# Reading an antibody's interface with a Rhizobium globin

Our target was a globin from Rhizobium, a member of the helical, heme-binding protein family. The site was mostly helix, with a few loop residues, and it mixed hydrophobic side chains with charged ones.

Here is the target sequence: MTPAQVERVQDSYSFIFAVGTPFILSFYDKLFEIDPTLRPLFRTDLAAQSEKLLMALTYVVKNLHDANRFLPIAEVIAKRHLTYGVKREDYFKVGQALIQSLDETLDRHFTPETHQAWLAAYTLLAGIMCDAAYGANDHDNQPAP

We began with this antibody Fv: VH: QVQLQESGPGLVKPSETLSLTCTVSGFDISDDMIHWVRQAPGKGLEWLGVIVANGISKYNTPFTSRLTISVDTSKNQFSLKLSSVTAADTAVYYCARRILAILDHWGQGTLVTVSS VL: EIVLTQSPDFQSVTPKEKVTITCRASQSVYDALHWYQQKPDQSPKLLIKHASTLMSGIPSRFSGSGSGTDFTLTINSLEAEDAATYYCQQAKKHPFTFGQGTKLEIK

Numbering runs sequentially along each chain, rather than by an antibody scheme. Every structure and binding outcome here was computed, not measured. Each trial altered the best design so far, which I'll call the working design.

## Trial 1

Here was the prediction for heavy-chain Met33 to Gly with Leu100 to Met: binding went up. Leu100 had rested against target Glu51 alone, whereas methionine also reached Phe17, Leu54 and Met55, suggesting that a longer, flexible chain suited this hydrophobic patch. Gly33 gave up most of the contact with target Ala18 and Val19, while new hydrogen bonds formed elsewhere, to target Ser14 and Arg108. We can't divide the credit, and both mutations were kept.

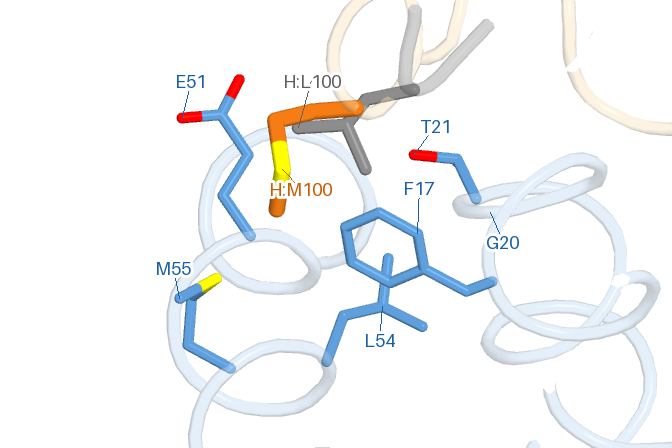
Heavy-chain Leu100 to Met beside target Phe17, Glu51, Leu54 and Met55, with the old side chain gray, the new one orange and target residues blue. Dashes in these pictures mark polar contacts in a single prediction; the text follows the consensus of the predictions, so the two can differ.

## Trial 2

Heavy-chain Ala101 to Gly versus the working design was a tie in predicted binding. Alanine had touched target Thr21, and glycine found no lasting partner, so that contact apparently mattered little. Alanine stayed.

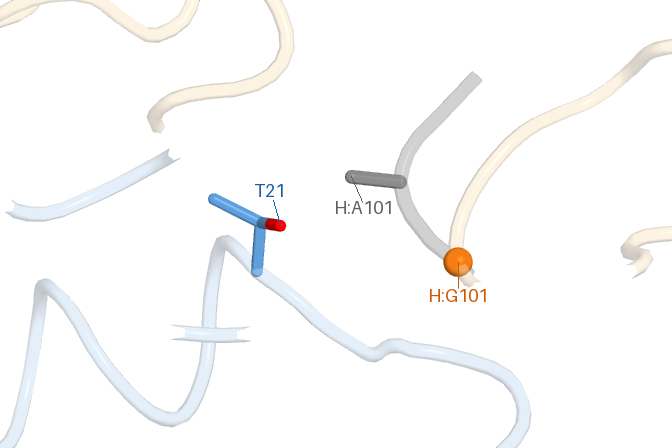
Heavy-chain Ala101 to Gly beside target Thr21.

## Trial 3

Carrying heavy-chain Asp31 to Val and light-chain His50 to Phe, the binder was expected to attach about as firmly. Valine made fuller contact with target Phe17, and phenylalanine added target Glu51 to histidine's neighbors, Ala47 and Ala48. The extra packing brought no evident benefit, and neither mutation was kept.

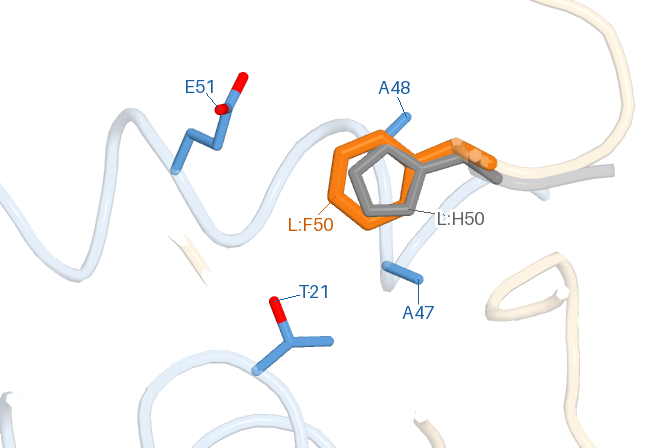
Light-chain His50 to Phe near target Ala47, Ala48 and Glu51.

## Trial 4

For light-chain Asp31 to Ser with Lys92 to Tyr, the computed call was binding sharply down. Asp31 had hydrogen-bonded to the backbone of target Leu46, Ala47 and Ala48, and Lys92 had formed a salt bridge with target Asp29. Losing these may have hurt, but the variant couldn't be placed reliably, and it was dropped.

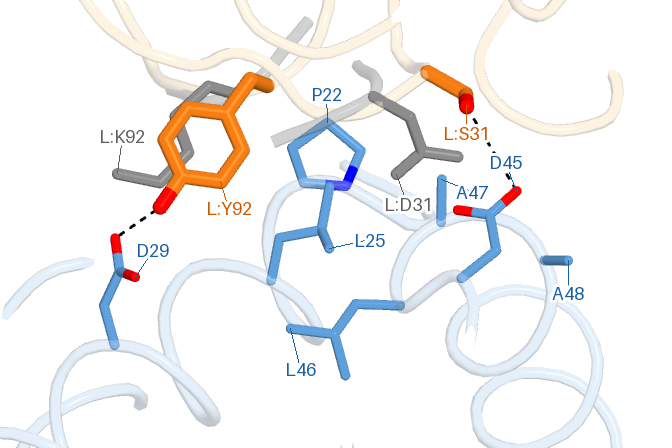
Light-chain Asp31 to Ser and Lys92 to Tyr, with target Asp29 and Asp45 through Ala48.

## Trial 5

Light-chain His94 to Tyr, set against the working design, drew level in modelled binding. Histidine had leaned on target Val19; tyrosine added a hydrogen bond to its backbone and reached Pro22. Some heavy-chain contacts with target Ser14, Phe15 and His109 disappeared, perhaps cancelling the gain. Histidine stayed.

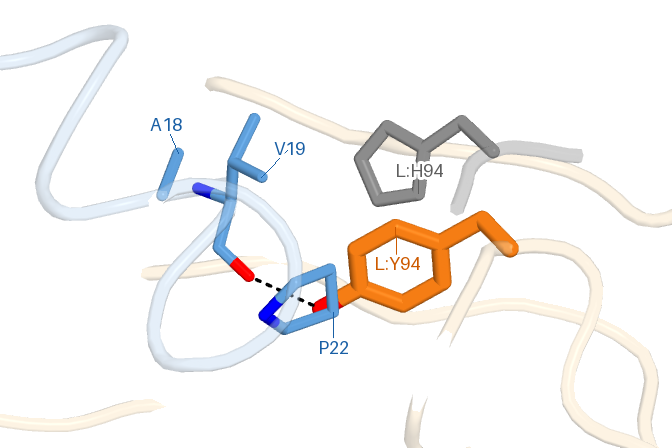
Light-chain His94 to Tyr beside target Ala18, Val19 and Pro22.

## Trial 6

With heavy-chain Val52 to Trp, plus light-chain Ala32 to Ile and His50 to Phe, the binder was predicted to hold far less firmly. Val52 had sat against target Phe15, and Ala32 had grazed target Thr21, Leu25 and Ala47. Since Phe50 was tolerated in trial 3, I'd suspect crowding at the other two positions, though no dependable arrangement emerged to check. Nothing was kept.

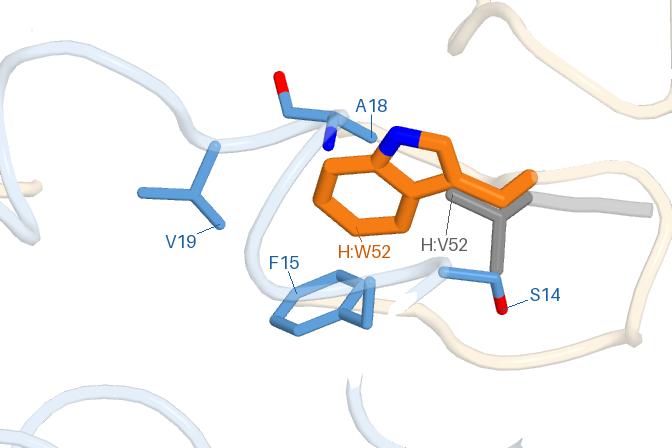
Heavy-chain Val52 to Trp, laid onto the earlier design's pose, near target Phe15, Ala18 and Val19.

## Trial 7

The prediction for heavy-chain Ile56 to Leu and Lys58 to Arg, with light-chain Asp31 to Gly, was that binding fell. Leucine preserved the contacts with target Phe15 and His109, and arginine bonded to the target backbone at Thr105 as well as Glu104. Glycine, however, lost aspartate's hydrogen bonds to the target backbone, plausibly the main cost. The working design stood.

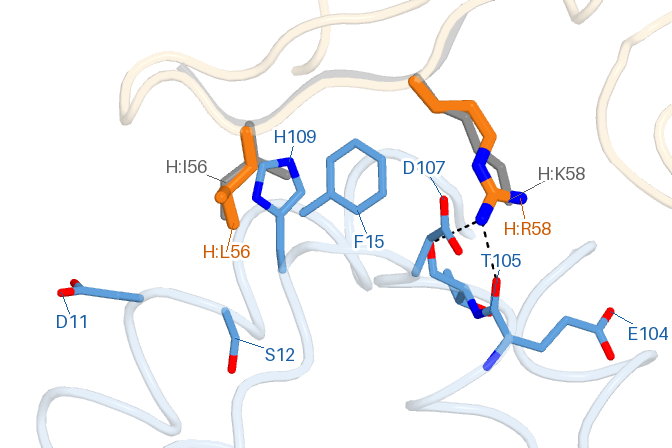
Heavy-chain Ile56 to Leu and Lys58 to Arg, with target Phe15, Glu104, Thr105 and His109.

## Trial 8

Heavy-chain Asp31 to Lys, Ser57 to Asp and Arg98 to Ser versus the working design: the predicted binding advantage went to the variant. Ser57 had hydrogen-bonded to target Arg108; aspartate made that a salt bridge and also bonded to target His109. Arg98 had bonded to the target backbone from Phe17 to Val19, whereas serine held only Ala18. Its smaller size may have let heavy-chain Ala101 form its new backbone bond to that same residue. Position 31 still only brushed target Phe17. All three mutations went forward, their separate effects unknown.

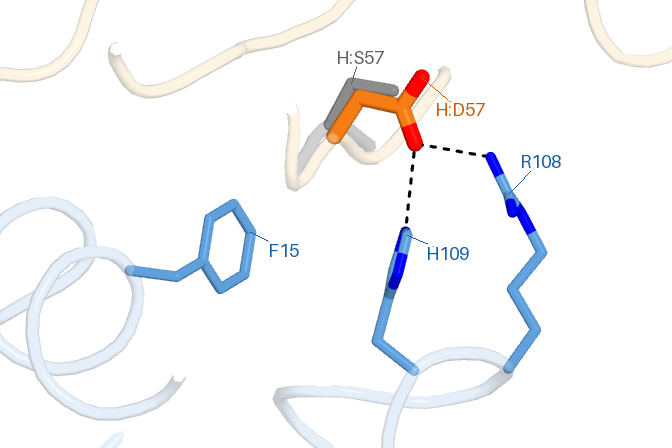
Heavy-chain Ser57 to Asp beside target Phe15, Arg108 and His109.

## Trial 9

Carrying heavy-chain Asp32 to Ser, the binder was expected to grip about equally well. Both side chains merely skimmed target Ala18, so there was probably little to gain or lose. Aspartate stayed.

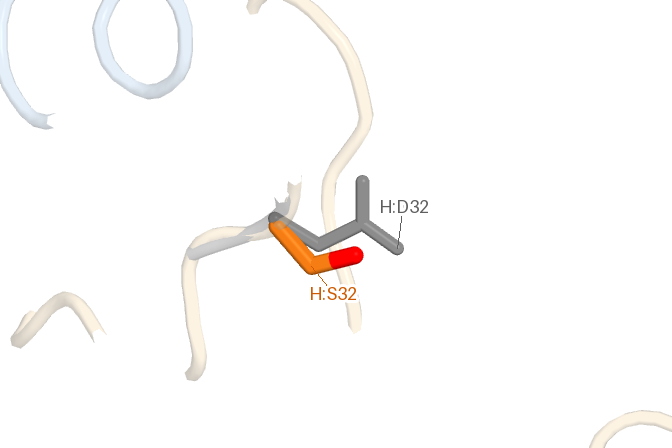
Heavy-chain Asp32 to Ser, with no target residue near enough to draw.

## Trial 10

For heavy-chain Asp32 to Ser with light-chain Asp31 to Glu and His50 to Trp, predicted binding was flat. Ser32 remained peripheral, the longer glutamate lost aspartate's bonds to the target backbone, and tryptophan traded target Ala47 and Ala48 for Thr21. A salt bridge from light-chain Lys49 to target Glu51 also went. The contacts don't explain why this cost so little. Nothing was carried forward.

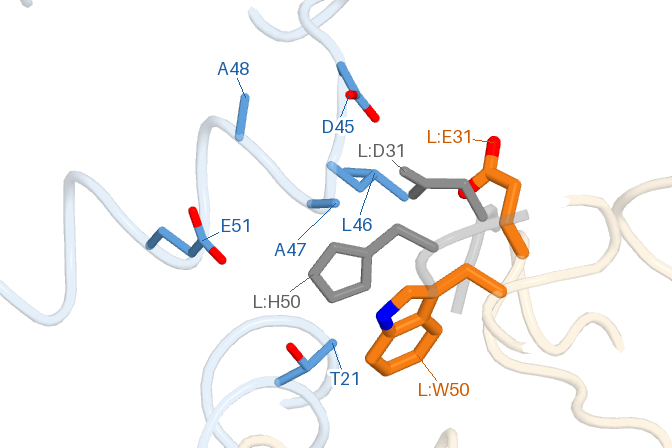
Light-chain Asp31 to Glu and His50 to Trp near target Thr21, Leu46, Ala47 and Ala48.

## Trial 11

Heavy-chain Val52 to Tyr with light-chain Asp31 to Lys left the working design far ahead in computed binding. Tyrosine met target Ala18 and Val19 instead of Phe15, which also lost heavy-chain Val50. Lysine, unable to accept hydrogen bonds as aspartate had, only grazed target Asp45 and Ala47. Either mutation could have been responsible, and both were dropped.

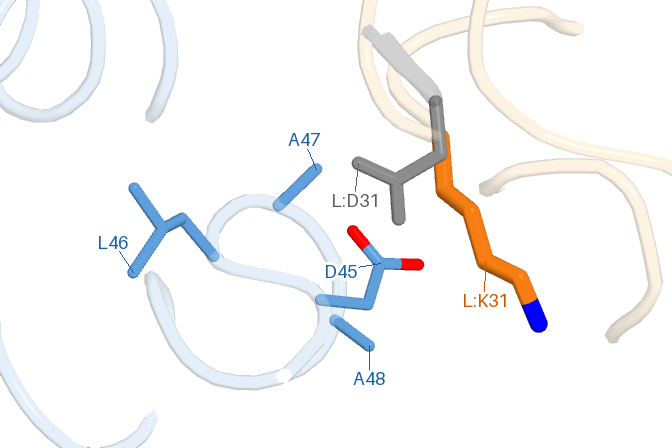
Light-chain Asp31 to Lys beside target Asp45 through Ala48.

## Trial 12

Bearing heavy-chain Val52 to Gln and light-chain Tyr30 to Arg, the binder was predicted to attach much more weakly. Valine had offered target Phe15 a nonpolar surface, while Tyr30 had lain against target Leu25 and Leu46 and hydrogen-bonded to Asp29. More polar replacements probably suited those hydrophobic neighbors poorly, although the variant's placement was too uncertain to tell. Neither was kept.

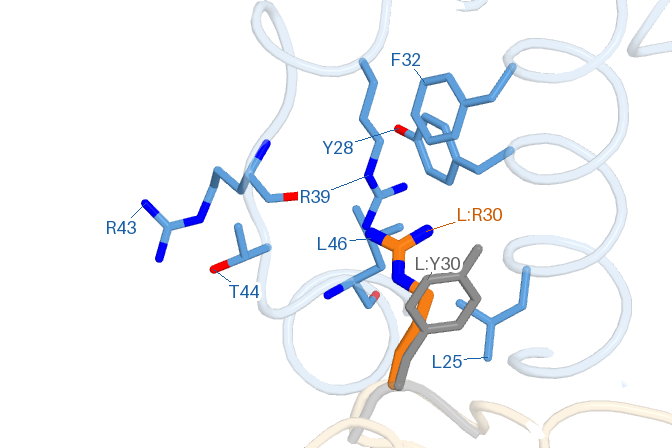
Light-chain Tyr30 to Arg, laid onto the earlier design's pose, near target Leu25, Arg39 and Leu46.

## Trial 13

Here was the computed call for heavy-chain Lys31 to Tyr, Val50 to Tyr and Asn54 to Asp: binding dropped steeply. Tyr31 picked up target Ser14, but Tyr50 lost target Phe15, as did heavy-chain Val52. Asp54 touched that ring but gave up asparagine's hydrogen bonds to target Asp11 and Ser14. The fit around Phe15 seems to have been disturbed, and the working design stood.

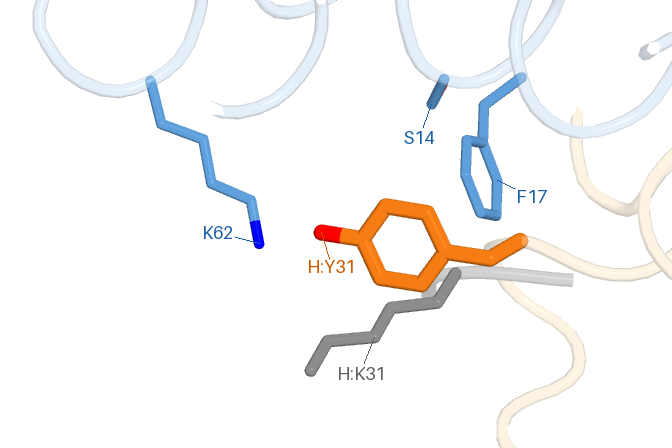
Heavy-chain Lys31 to Tyr near target Ser14, Phe17 and Lys62.

## Trial 14

Heavy-chain Met100 to Gln and Ile102 to Leu, with light-chain Ala91 to Asp, tied the working design in predicted binding. Glutamine retained methionine's contacts with target Phe17, Glu51 and Leu54, hinting that reach mattered more than strict hydrophobicity. Leu102 lost a faint contact with target Glu51, and Asp91 settled against target Thr21. None was adopted.

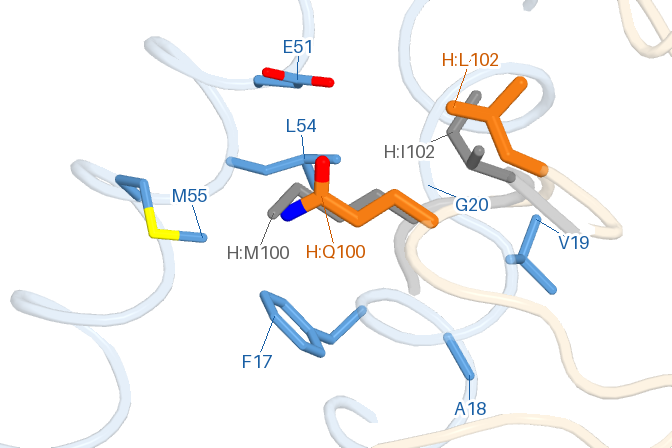
Heavy-chain Met100 to Gln and Ile102 to Leu, with target Phe17, Glu51 and Leu54.

## Trial 15

With heavy-chain Met100 to Phe and Ile102 to Leu, plus light-chain Asp31 to Ser, the binder was expected to hold about as firmly. Phenylalanine covered methionine's patch and added target Met55, while Leu102 stayed marginal. Serine exchanged aspartate's backbone bonds for a hydrogen bond to target Asp45. Its tolerance here casts suspicion on light-chain Lys92 to Tyr in trial 4, though the backgrounds differed. The working design was unchanged.

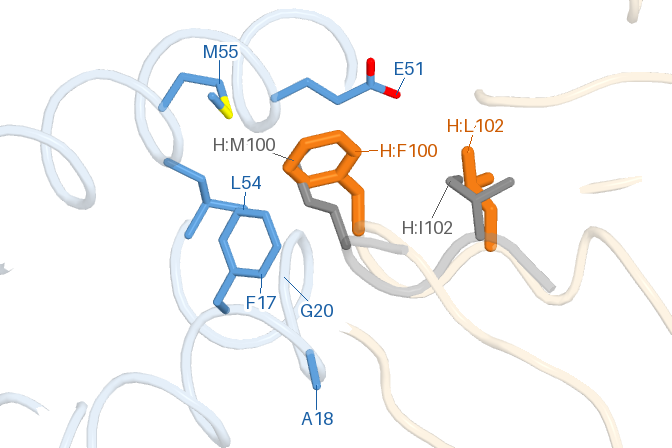
Heavy-chain Met100 to Phe and Ile102 to Leu near target Phe17, Glu51, Leu54 and Met55.

## Trial 16

The prediction for heavy-chain Ala101 to Gly was that binding rose. Alanine had touched target Pro22 and bonded backbone to backbone with Ala18. Glycine gave up the proline but bonded to both target Ala18 and Val19, and heavy-chain Met100 gained a backbone bond to target Thr21. Removing the methyl group probably let the loop lie closer. This mutation had tied in trial 2, so its benefit apparently depended on the changes from trial 8. It was kept.

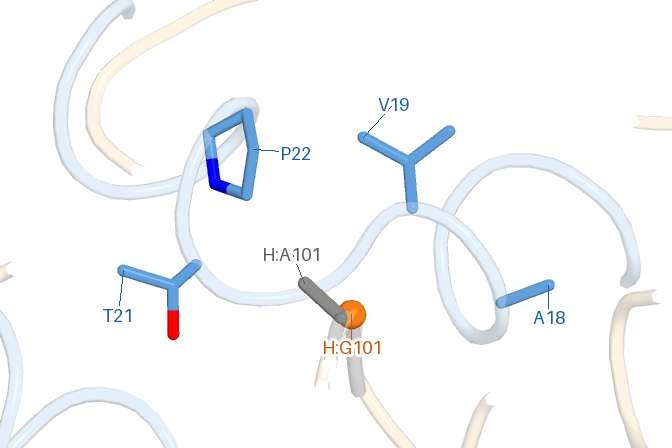
Heavy-chain Ala101 to Gly beside target Ala18, Val19, Thr21 and Pro22.

## What this target wants

The best design came from trial 16 and ranked far above the start, with a confidently predicted interface. It carried heavy-chain Asp31 to Lys, Met33 to Gly, Ser57 to Asp, Arg98 to Ser, Leu100 to Met and Ala101 to Gly.

Here is its sequence: VH: QVQLQESGPGLVKPSETLSLTCTVSGFDISKDGIHWVRQAPGKGLEWLGVIVANGIDKYNTPFTSRLTISVDTSKNQFSLKLSSVTAADTAVYYCARSIMGILDHWGQGTLVTVSS VL: EIVLTQSPDFQSVTPKEKVTITCRASQSVYDALHWYQQKPDQSPKLLIKHASTLMSGIPSRFSGSGSGTDFTLTINSLEAEDAATYYCQQAKKHPFTFGQGTKLEIK

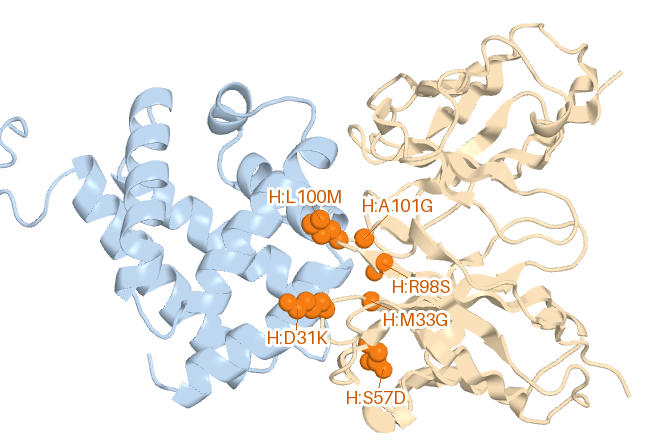
The final complex, with the target pale blue, the binder pale orange and side chains that differ from the start as orange spheres.

So what should you take away? On the heavy chain, the predictions favored compact hydrophobic residues at 50, 52 and 56 around target Phe15, and aspartate at 57 facing target Arg108. They favored small residues at 33 and 98, though only in combinations, and glycine at 101 once the rest was in place. Position 100 needed apparently to reach target Phe17 and Leu54, as methionine, glutamine and phenylalanine all did.

On the light chain, the predictions favored keeping Tyr30 and Lys92 beside target Asp29, and Asp31 against the target backbone at Leu46 through Ala48, although serine and glutamate passed there in some combinations.

The cautions all came from grouped mutations. Within that limit, the predictions argued against glycine or lysine at light-chain 31, tyrosine at heavy-chain 50 and, most consistently, a bulky or polar replacement for heavy-chain Val52.